Side-chain replacements in a minibinder against ribosomal protein bL25

The target is bL25, a protein of the large ribosomal subunit, from an unclassified Candidatus Hydrogenedentes bacterium. The site spans several β-strands and their neighbouring loops and helices.

Target sequence, possibly a single domain: MQLVTLNAEVRETGRKTFTSRTRAADRIPAVVYGNAADAVAVAVDRKIIEKLLHTEGGIHAVVQLEFDNAPEYNSPALIKATQRDPIRDALLHVDFLRIRLDQRIQTEVAVVLTGRAKGVVEGGIIDHQIREVDIECLALDAPQHLEVDISHLGMGESVHVSDLKVAEGVTILTDANLAIASVHAPRVLKTAEEEAAEAAEAAEAEAAAEAEKEEDNE

Starting binder, 66 residues: SEEEERELEREIEEVREEIQKLLAELASIEGYNDEYYEVQDELFDAEEELVKLMNRLRRVRERLNQ

Computed backbone of the complex, before any changes:
């Protein structure tokens, strides 16, 4: 996998000319940190970073950062976090984590369900309990997402983290015993008789506990 | 000093809170008008301050480990 180059500018403190140029180019704020070096505040082109996030799945995009005004800061980096306007889904801010391509990283990847569960066809409801898992791999080996086929799941069955299939070089850190998704019966309204029976059973248990206390008092 | 470390940590938290307020303000502005870019400039400035404080804190922590 080849790195996509992302051009950015290091912000110089107190420069009004830089601020005006940033507005004209429609750039957004970002921070670059990590790799035991000082953090830097930078600006990135909105259209370029949005396209990159759309194409690469976002949270695992590895880029080659290049700074025309400060080439000494050029480095491979991982898009570590983004902040978006929840209404317009507009990108407001990006965090870049500097990485070494020869070191393993720990990151989260989305888990996508594929297929249609047999239990859902029969009227069950799918419960997607785990939407992301933690993995460890080289930065360029990180998948955009992991898929799990749920077509075989019947009513009352679950698929677990251990059922995920990963490429060589990828290690899943999330507990293998955890359920990713399960199929269960839809919630139904209890009938008045069922509610009355549960209330009566609770009342009987409470009354029995009360009678037991009176006997001990003697 | 340990007092300097604690003061930097407090200042960093204050700037992080300001950044969150600026992000919320940006999210409330319709379109890319003058008001949007004025708030975005404030966000750029707050982020520069955050980076400066983080770098100072890293250096203070290195000295305390010596």
């Amino acid at each position: 996998m080849q790195l996509v180059t992302l051009n950015a500018e290091v912000r110089e403190t107190g420069r009004k000319t830089f601020t005006s140029r940033t507005r004209a180019a429609d750039r957004i704020p970002a921070v670059v940190y990590g790799n035991a070096a000082d953090a830097v505040a930078v600006a990135v082109d909105r259209k370029i970073i949005e396209k990159l996030l759309h194409t690469e799945g976002g949270i695992h995009a590895v880029v080659q950062l290049e700074f025309d005004n400060a080439p000494e800061y050029n480095s491979p980096a991982l898009i570590k976090a983004t902040q978006r306007d929840p209404i317009r889904d507009a990108l407001l801010h990006v965090d870049f984590l500097r990485i070494r391509l020869d070191q393993r990283i720990q990151t989260e990847v989305a888990v996508v369900l594929t297929g249609r569960a047999k239990g859902v066809v029969e009227g069950g409801i799918i419960d997607h309990q785990i939407r992301e898992v933690d993995i460890e791999c080289l930065a360029l080996d990180a998948p955009q997402h992991l898929e799990v086929d749920i077509s075989h799941l019947g009513m009352g069955e679950s698929v677990h983290v251990s059922d995920l299939k990963v490429a060589e070089g990828v290690t899943i850190l999330t507990d293998a015993n955890l359920a990713i998704a399960s199929v269960h019966a839809p919630r139904v309204l209890k009938t008045a008789e069922e509610e009355a029976a549960e209330a009566a059973e609770a009342a009987e248990a409470e009354a029995a506990a009360e009678a037991e206390k009176e006997e001990d008092n003697e | 000093s340990e007092e300097e470390e604690r003061e930097l940590e407090r200042e960093i938290e204050e700037v992080r809170e300001e950044i969150q307020k600026l992000l919320a303000e940006l999210a409330s502005i319709e379109g890319y008008n003058d008001e949007y870019y004025e708030v975005q400039d404030e966000l750029f400035d707050a982020e520069e301050e955050l980076v400066k404080l983080m770098n100072r804190l890293r250096r203070v922590r290195e000295r305390l480990n010596q």

All structures and outcomes here are computed predictions, untested by experiment.

The binder engages the site through two helices and their connecting loop. Helix 1 lies against target Q83, D85 and L92, and the loop reaches target R88. Helix 2 crosses the nonpolar target residues P29, V31, A41 and A43, with salt bridges to target R11, R23 and D38. Each round modifies the parent, meaning the best design so far.

Round 1 combines L23Y, I29D and V51W, and the prediction places the variant far below the parent. It has no reliable binding pose. In the parent, binder L23 rests on target Q83 and L92, binder V51 on target V31 and A39 to A41, and the backbone of binder I29 hydrogen-bonds to target R88. The two aromatic rings may be too bulky, although no replacement is tested separately.

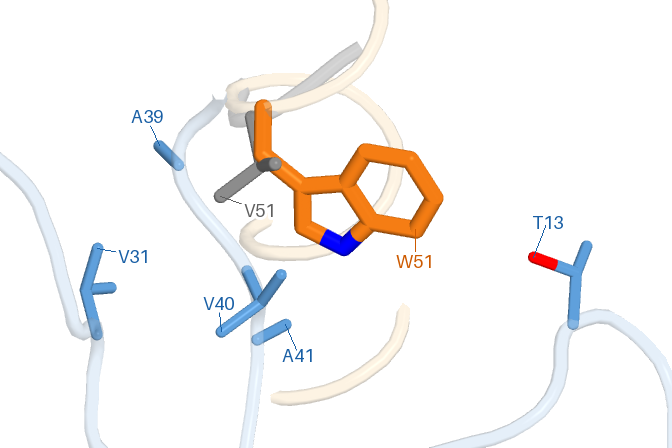
V51W overlaid on the parent's pose near target V31 and A39 to A41, with the old side chain gray, the new one orange and target residues blue. Each close-up shows one of several predicted models, with close polar atoms joined by dashes; only those that persist from model to model count as bonds in the text.

Round 2 makes Y32G, F44Y and E48A. What they do is sharply reduce predicted binding, leaving the pose uncertain. Glycine removes the ring that meets target R46, alanine removes the carboxylate paired with target R11, and tyrosine adds a hydroxyl to the ring lying on target P29 and A43. Any of these could contribute.

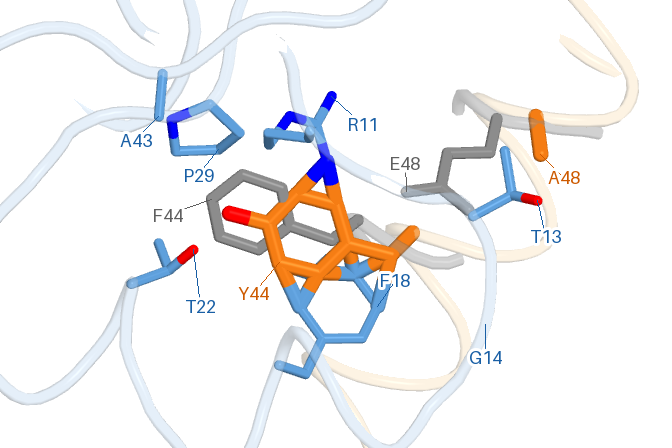
F44Y and E48A beside target R11, T13, P29 and A43.

In round 3, incorporating L26M, Y36E and Y37W is predicted to lower affinity greatly. The original side chains contact target L92, R46 and R23, respectively. A glutamate might in principle pair with target R46, but no dependable pose emerges to show this or to explain the decline.

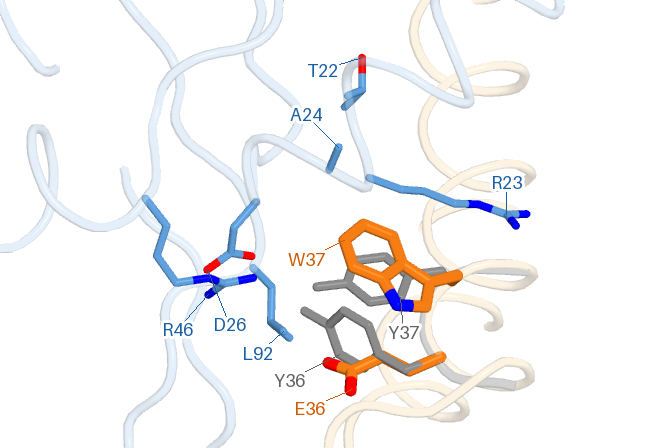
Y37W and Y36E overlaid on the parent's pose near target R23, D26 and R46.

Round 4 tests the mutant N55G, whose modelled binding is greatly diminished. Binder N55 lies against target D38 and hydrogen-bonds to the backbone of target A39, whereas the variant cannot be placed with confidence. Glycine has no side chain to make that bond and tends to destabilize helices, so either effect could be responsible.

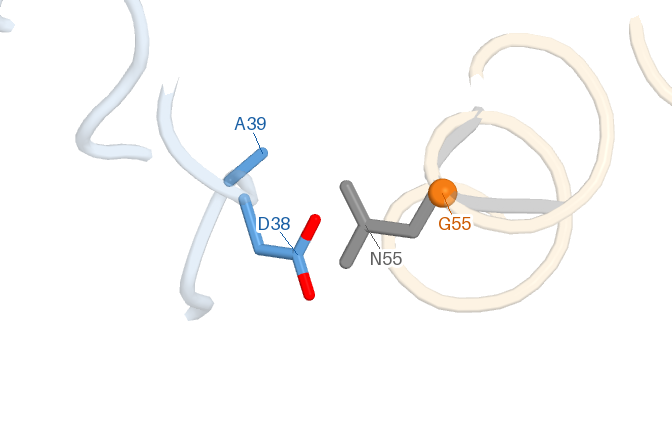
N55G overlaid on the parent's pose beside target D38 and A39.

It is E47L that round 5 examines, and predicted binding improves. The glutamate, in helix 2, touches target V31 and H93 and hydrogen-bonds to the histidine. Leucine keeps both neighbours without that bond, probably sparing the cost of burying a charge on a largely nonpolar surface. Binder F44 also trades target T22 and I28 for F18 and A41, and the salt bridge to target R23 passes from binder D41 to D34. This variant becomes the parent.

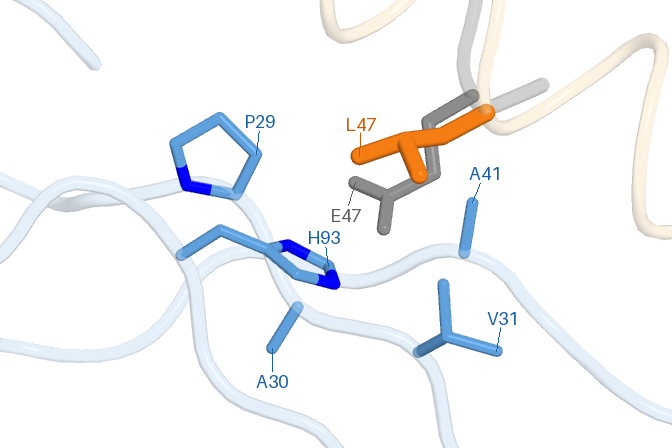
E47L among target P29, A30, V31, A41 and H93.

For G31M, in round 6, computed affinity shows a steep decline from the parent. Binder G31 sits in the loop without a steady target contact, and the variant has no reliable pose, so contacts offer no explanation. In this parent, the loop may depend on glycine's flexibility.

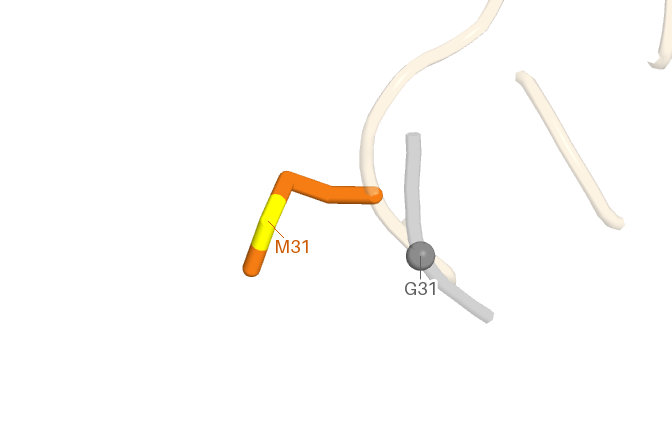
G31M overlaid on the parent's pose, with no target residue near enough to draw.

Round 7 joins L26A, Y37L and L43Y, and modelling puts the result well below the parent, with no trustworthy pose. Alanine shortens the side chain against target L92, leucine removes the ring against target R23, and tyrosine adds bulk at target P29. Lost packing and crowding are both plausible causes.

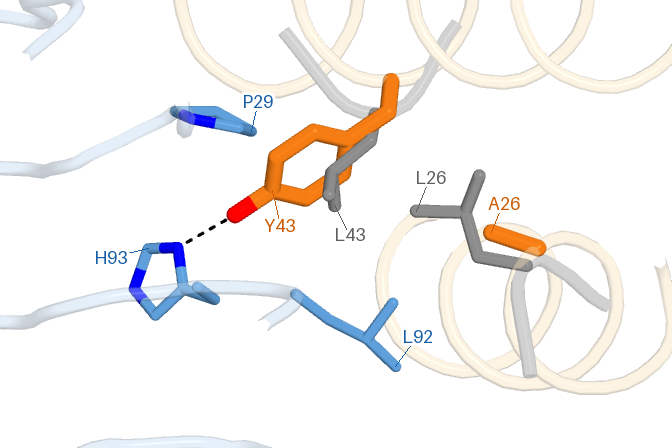
L43Y and L26A with target P29, L92 and H93.

What I29F does in round 8 is reduce predicted binding. The backbone of binder I29 hydrogen-bonds to target R88, whereas the phenylalanine only grazes target I87. The binder shifts, gaining contacts with target P86 but losing those of binder L23 with target L92 and binder D34 with target R23. The larger loop residue seems to disturb the seating of both helices.

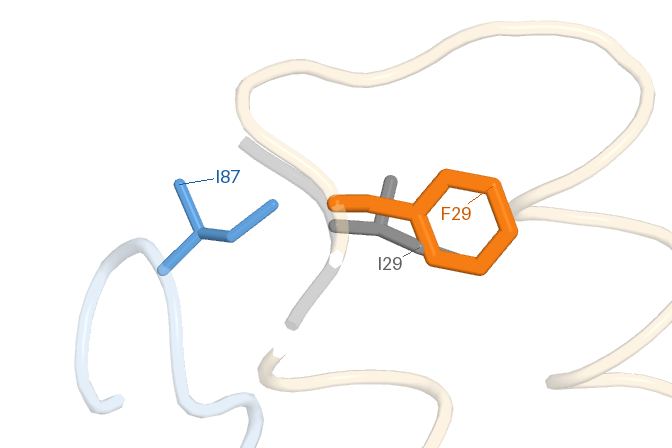
I29F near target I87, with the parent overlaid on the variant's pose.

Incorporating Q40R, F44Y and R59I in round 9 is expected to cut affinity severely, and the pose is unresolved. Binder Q40 and F44 both lie on target P29 in the parent. Arginine brings positive charge toward an arginine-rich site, and isoleucine cannot keep the salt bridge from binder R59 to target D38, but the individual effects are unknown.

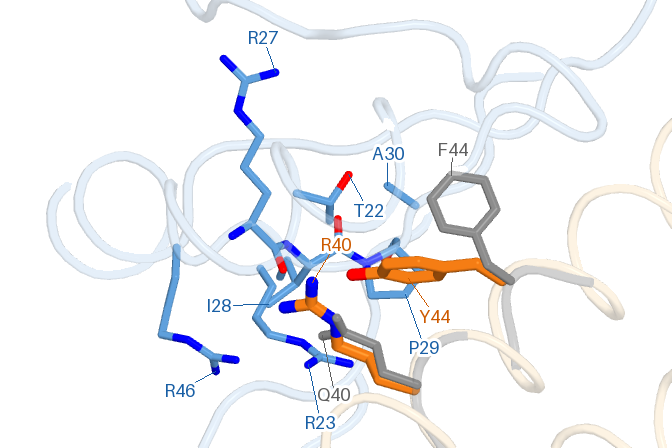
F44Y and Q40R overlaid on the parent's pose near target R23, R27, P29 and R46.

The round 10 mutant carries G31M, L43H and F44Y, and its predicted binding is enhanced. Binder M31 now reaches target R88 and A90. Binder H43 keeps the leucine's contact with target P29 and adds target H93, while binder Y44 stays on target R11, P29 and A43. Because G31M alone is strongly unfavourable, its effect appears to depend on the accompanying helix 2 changes. All three replacements are carried forward.

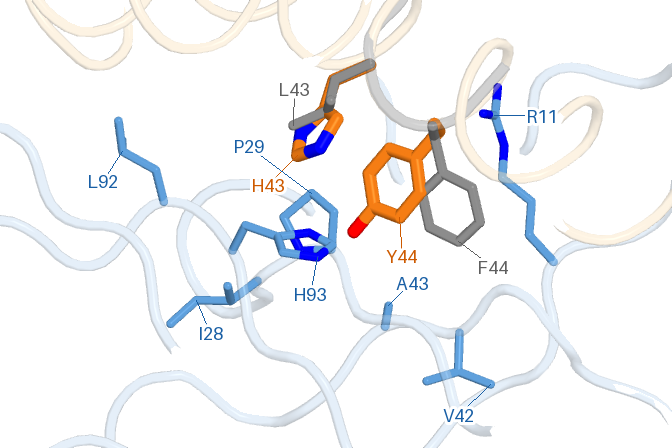
F44Y and L43H against target R11, P29, A43 and H93.

Round 11 concerns A27M, and predicted binding holds about steady. In helix 1, methionine retains alanine's contact with target D85 and its backbone hydrogen bond to target R88, and extends to target P86 and L92. The added packing brings no clear benefit, so the parent is kept.

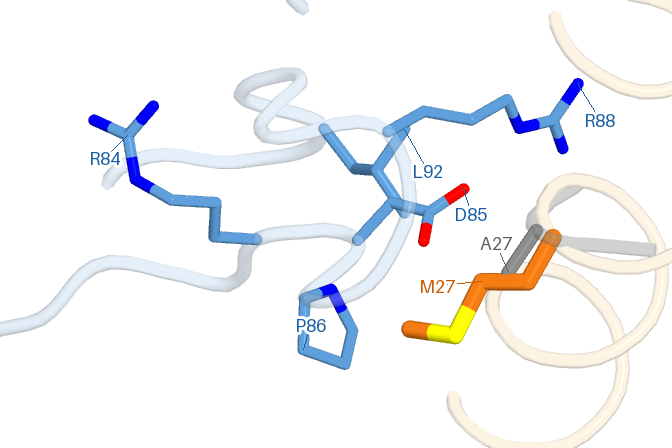
A27M beside target D85, P86, R88 and L92.

For L23V, A27M and Q40E, in round 12, computed affinity shows an improvement over the parent. Binder V23 keeps target Q83 and L92 but releases H93, binder M27 packs as in round 11, and binder E40 remains on target P29. Elsewhere, binder R16 forms a salt bridge with target D95, and binder L50 and M54 meet target V31 and A39. Since A27M alone changes little, the gain probably requires at least one of its companions: valine may let the helices settle differently, and glutamate may suit the surrounding arginines. This variant is the new parent.

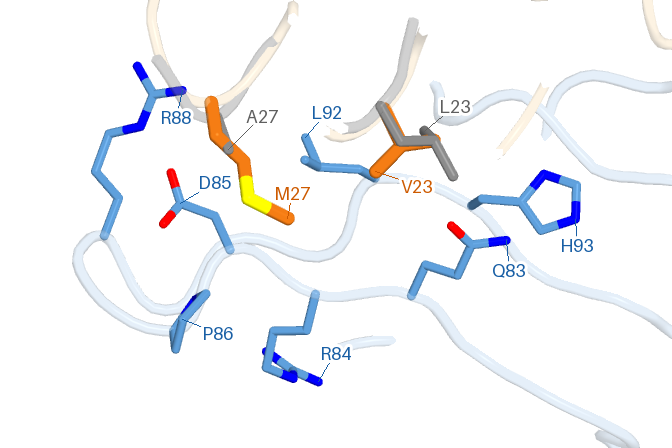
A27M and L23V with target Q83, D85, P86, R88 and L92.

Round 13 introduces Y37S, which the prediction places roughly level with the parent. Serine hydrogen-bonds to target R23 where tyrosine leans against it, so one interaction may compensate for the other. The replacement is not adopted.

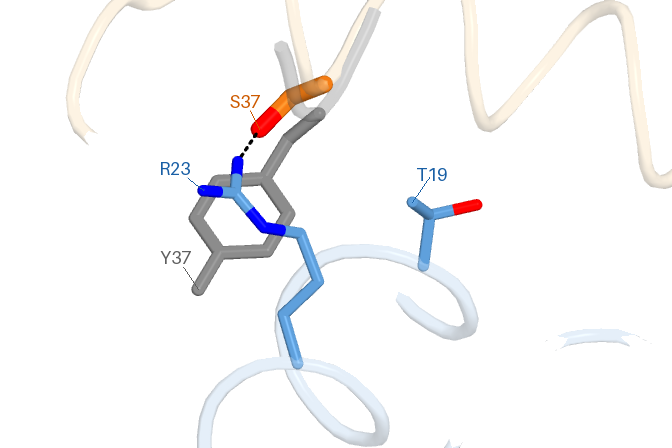
Y37S near target T19 and R23.

Round 14 makes V23I, M31E and L47V, and their effect is to weaken predicted binding greatly. Binder I23 exchanges target L92 for H93. Binder E31 only brushes target R88 despite their opposite charges, and binder V47 skims the strand surface where leucine rests on target P29 and A30. Looser packing is a likely cause, though it cannot be assigned to one replacement.

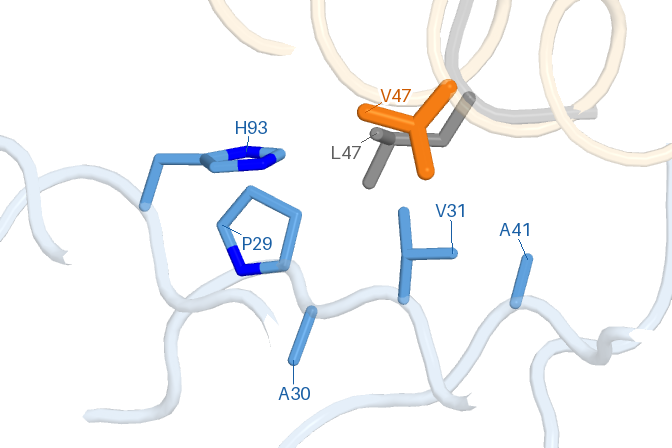
L47V among target P29, A30, V31, A41 and H93.

In round 15, incorporating Y44L, L47I and R58A is predicted to reduce affinity markedly, and no credible pose is found. The changes remove the ring against target R11 and F18, alter the branching over target P29 and A30, and delete a salt bridge to target D38. Their contributions cannot be separated.

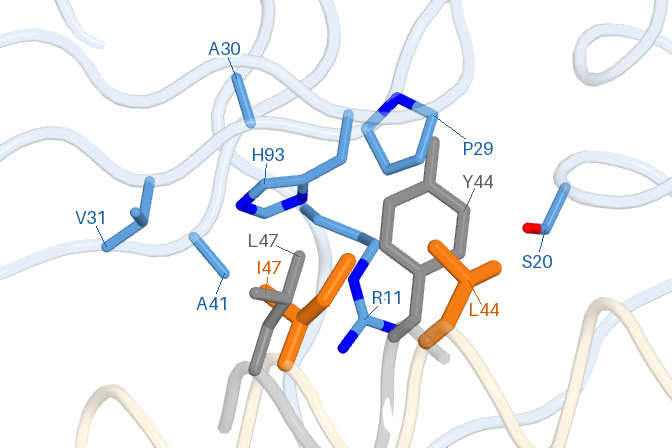
Y44L and L47I with target R11, P29, A30 and V31.

Round 16 tests the mutant Y44F, and modelled binding is greatly diminished. Phenylalanine keeps the contacts with target R11, F18, P29 and A43, even adding target T22 and a backbone hydrogen bond to target R11. Elsewhere, binder Y32 loses its hydrogen bond to target D26, and binder L50 leaves target V31. This single change indicates that the hydroxyl matters in this parent, although the local contacts do not show why.

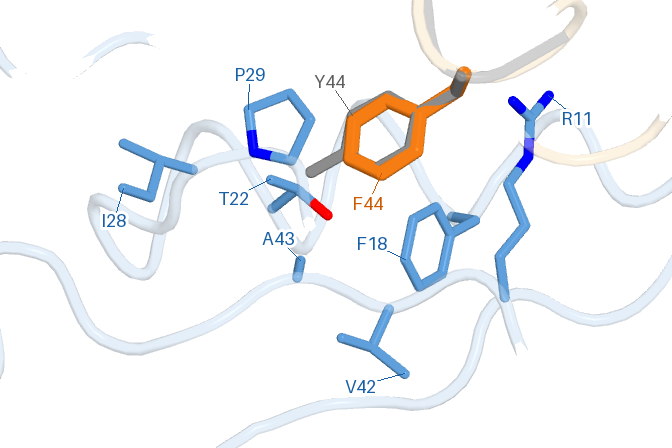
Y44F beside target R11, F18, T22, P29 and A43.

The best design is that of round 12, carrying L23V, A27M, G31M, Q40E, L43H, F44Y and E47L. It is predicted to bind far better than the starting design, with a confidently modelled interface.

Final sequence: SEEEERELEREIEEVREEIQKLVAELMSIEMYNDEYYEVEDEHYDALEELVKLMNRLRRVRERLNQ

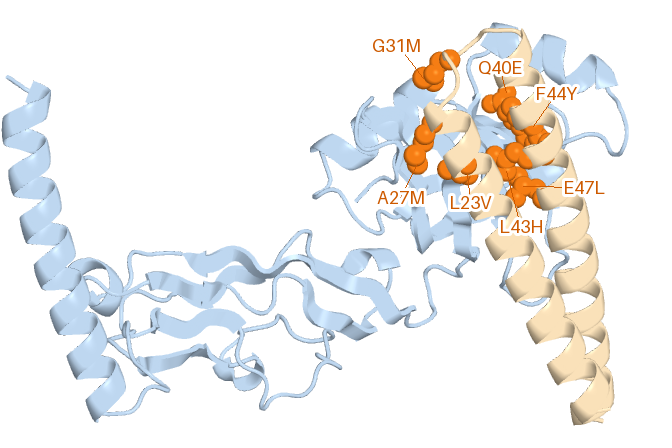
The final complex, with the target pale blue, the binder pale orange and side chains that differ from the start as orange spheres.

The predictions favor a binder whose second helix covers the nonpolar patch around target P29. The clearest preferences are leucine over glutamate at binder position 47, tyrosine over phenylalanine at 44 in the final setting, and asparagine over glycine at 55, where it bonds to the backbone of target A39. Binder V23, M27, M31, E40 and H43 are supported only in combinations, and together contact target P29 and the stretch from Q83 to H93. Complementary charges surround this core: binder D45 and E48 pair with target R11, binder R58 with target D38, and binder R16 with target D95. Binder position 37 accepts tyrosine or serine. The predictions disfavor phenylalanine at binder position 29 and methionine at 31 on its own. Less certainly, because the changes come in groups, they also disfavor large aromatics at binder positions 23, 43 and 51 and β-branched side chains at 47.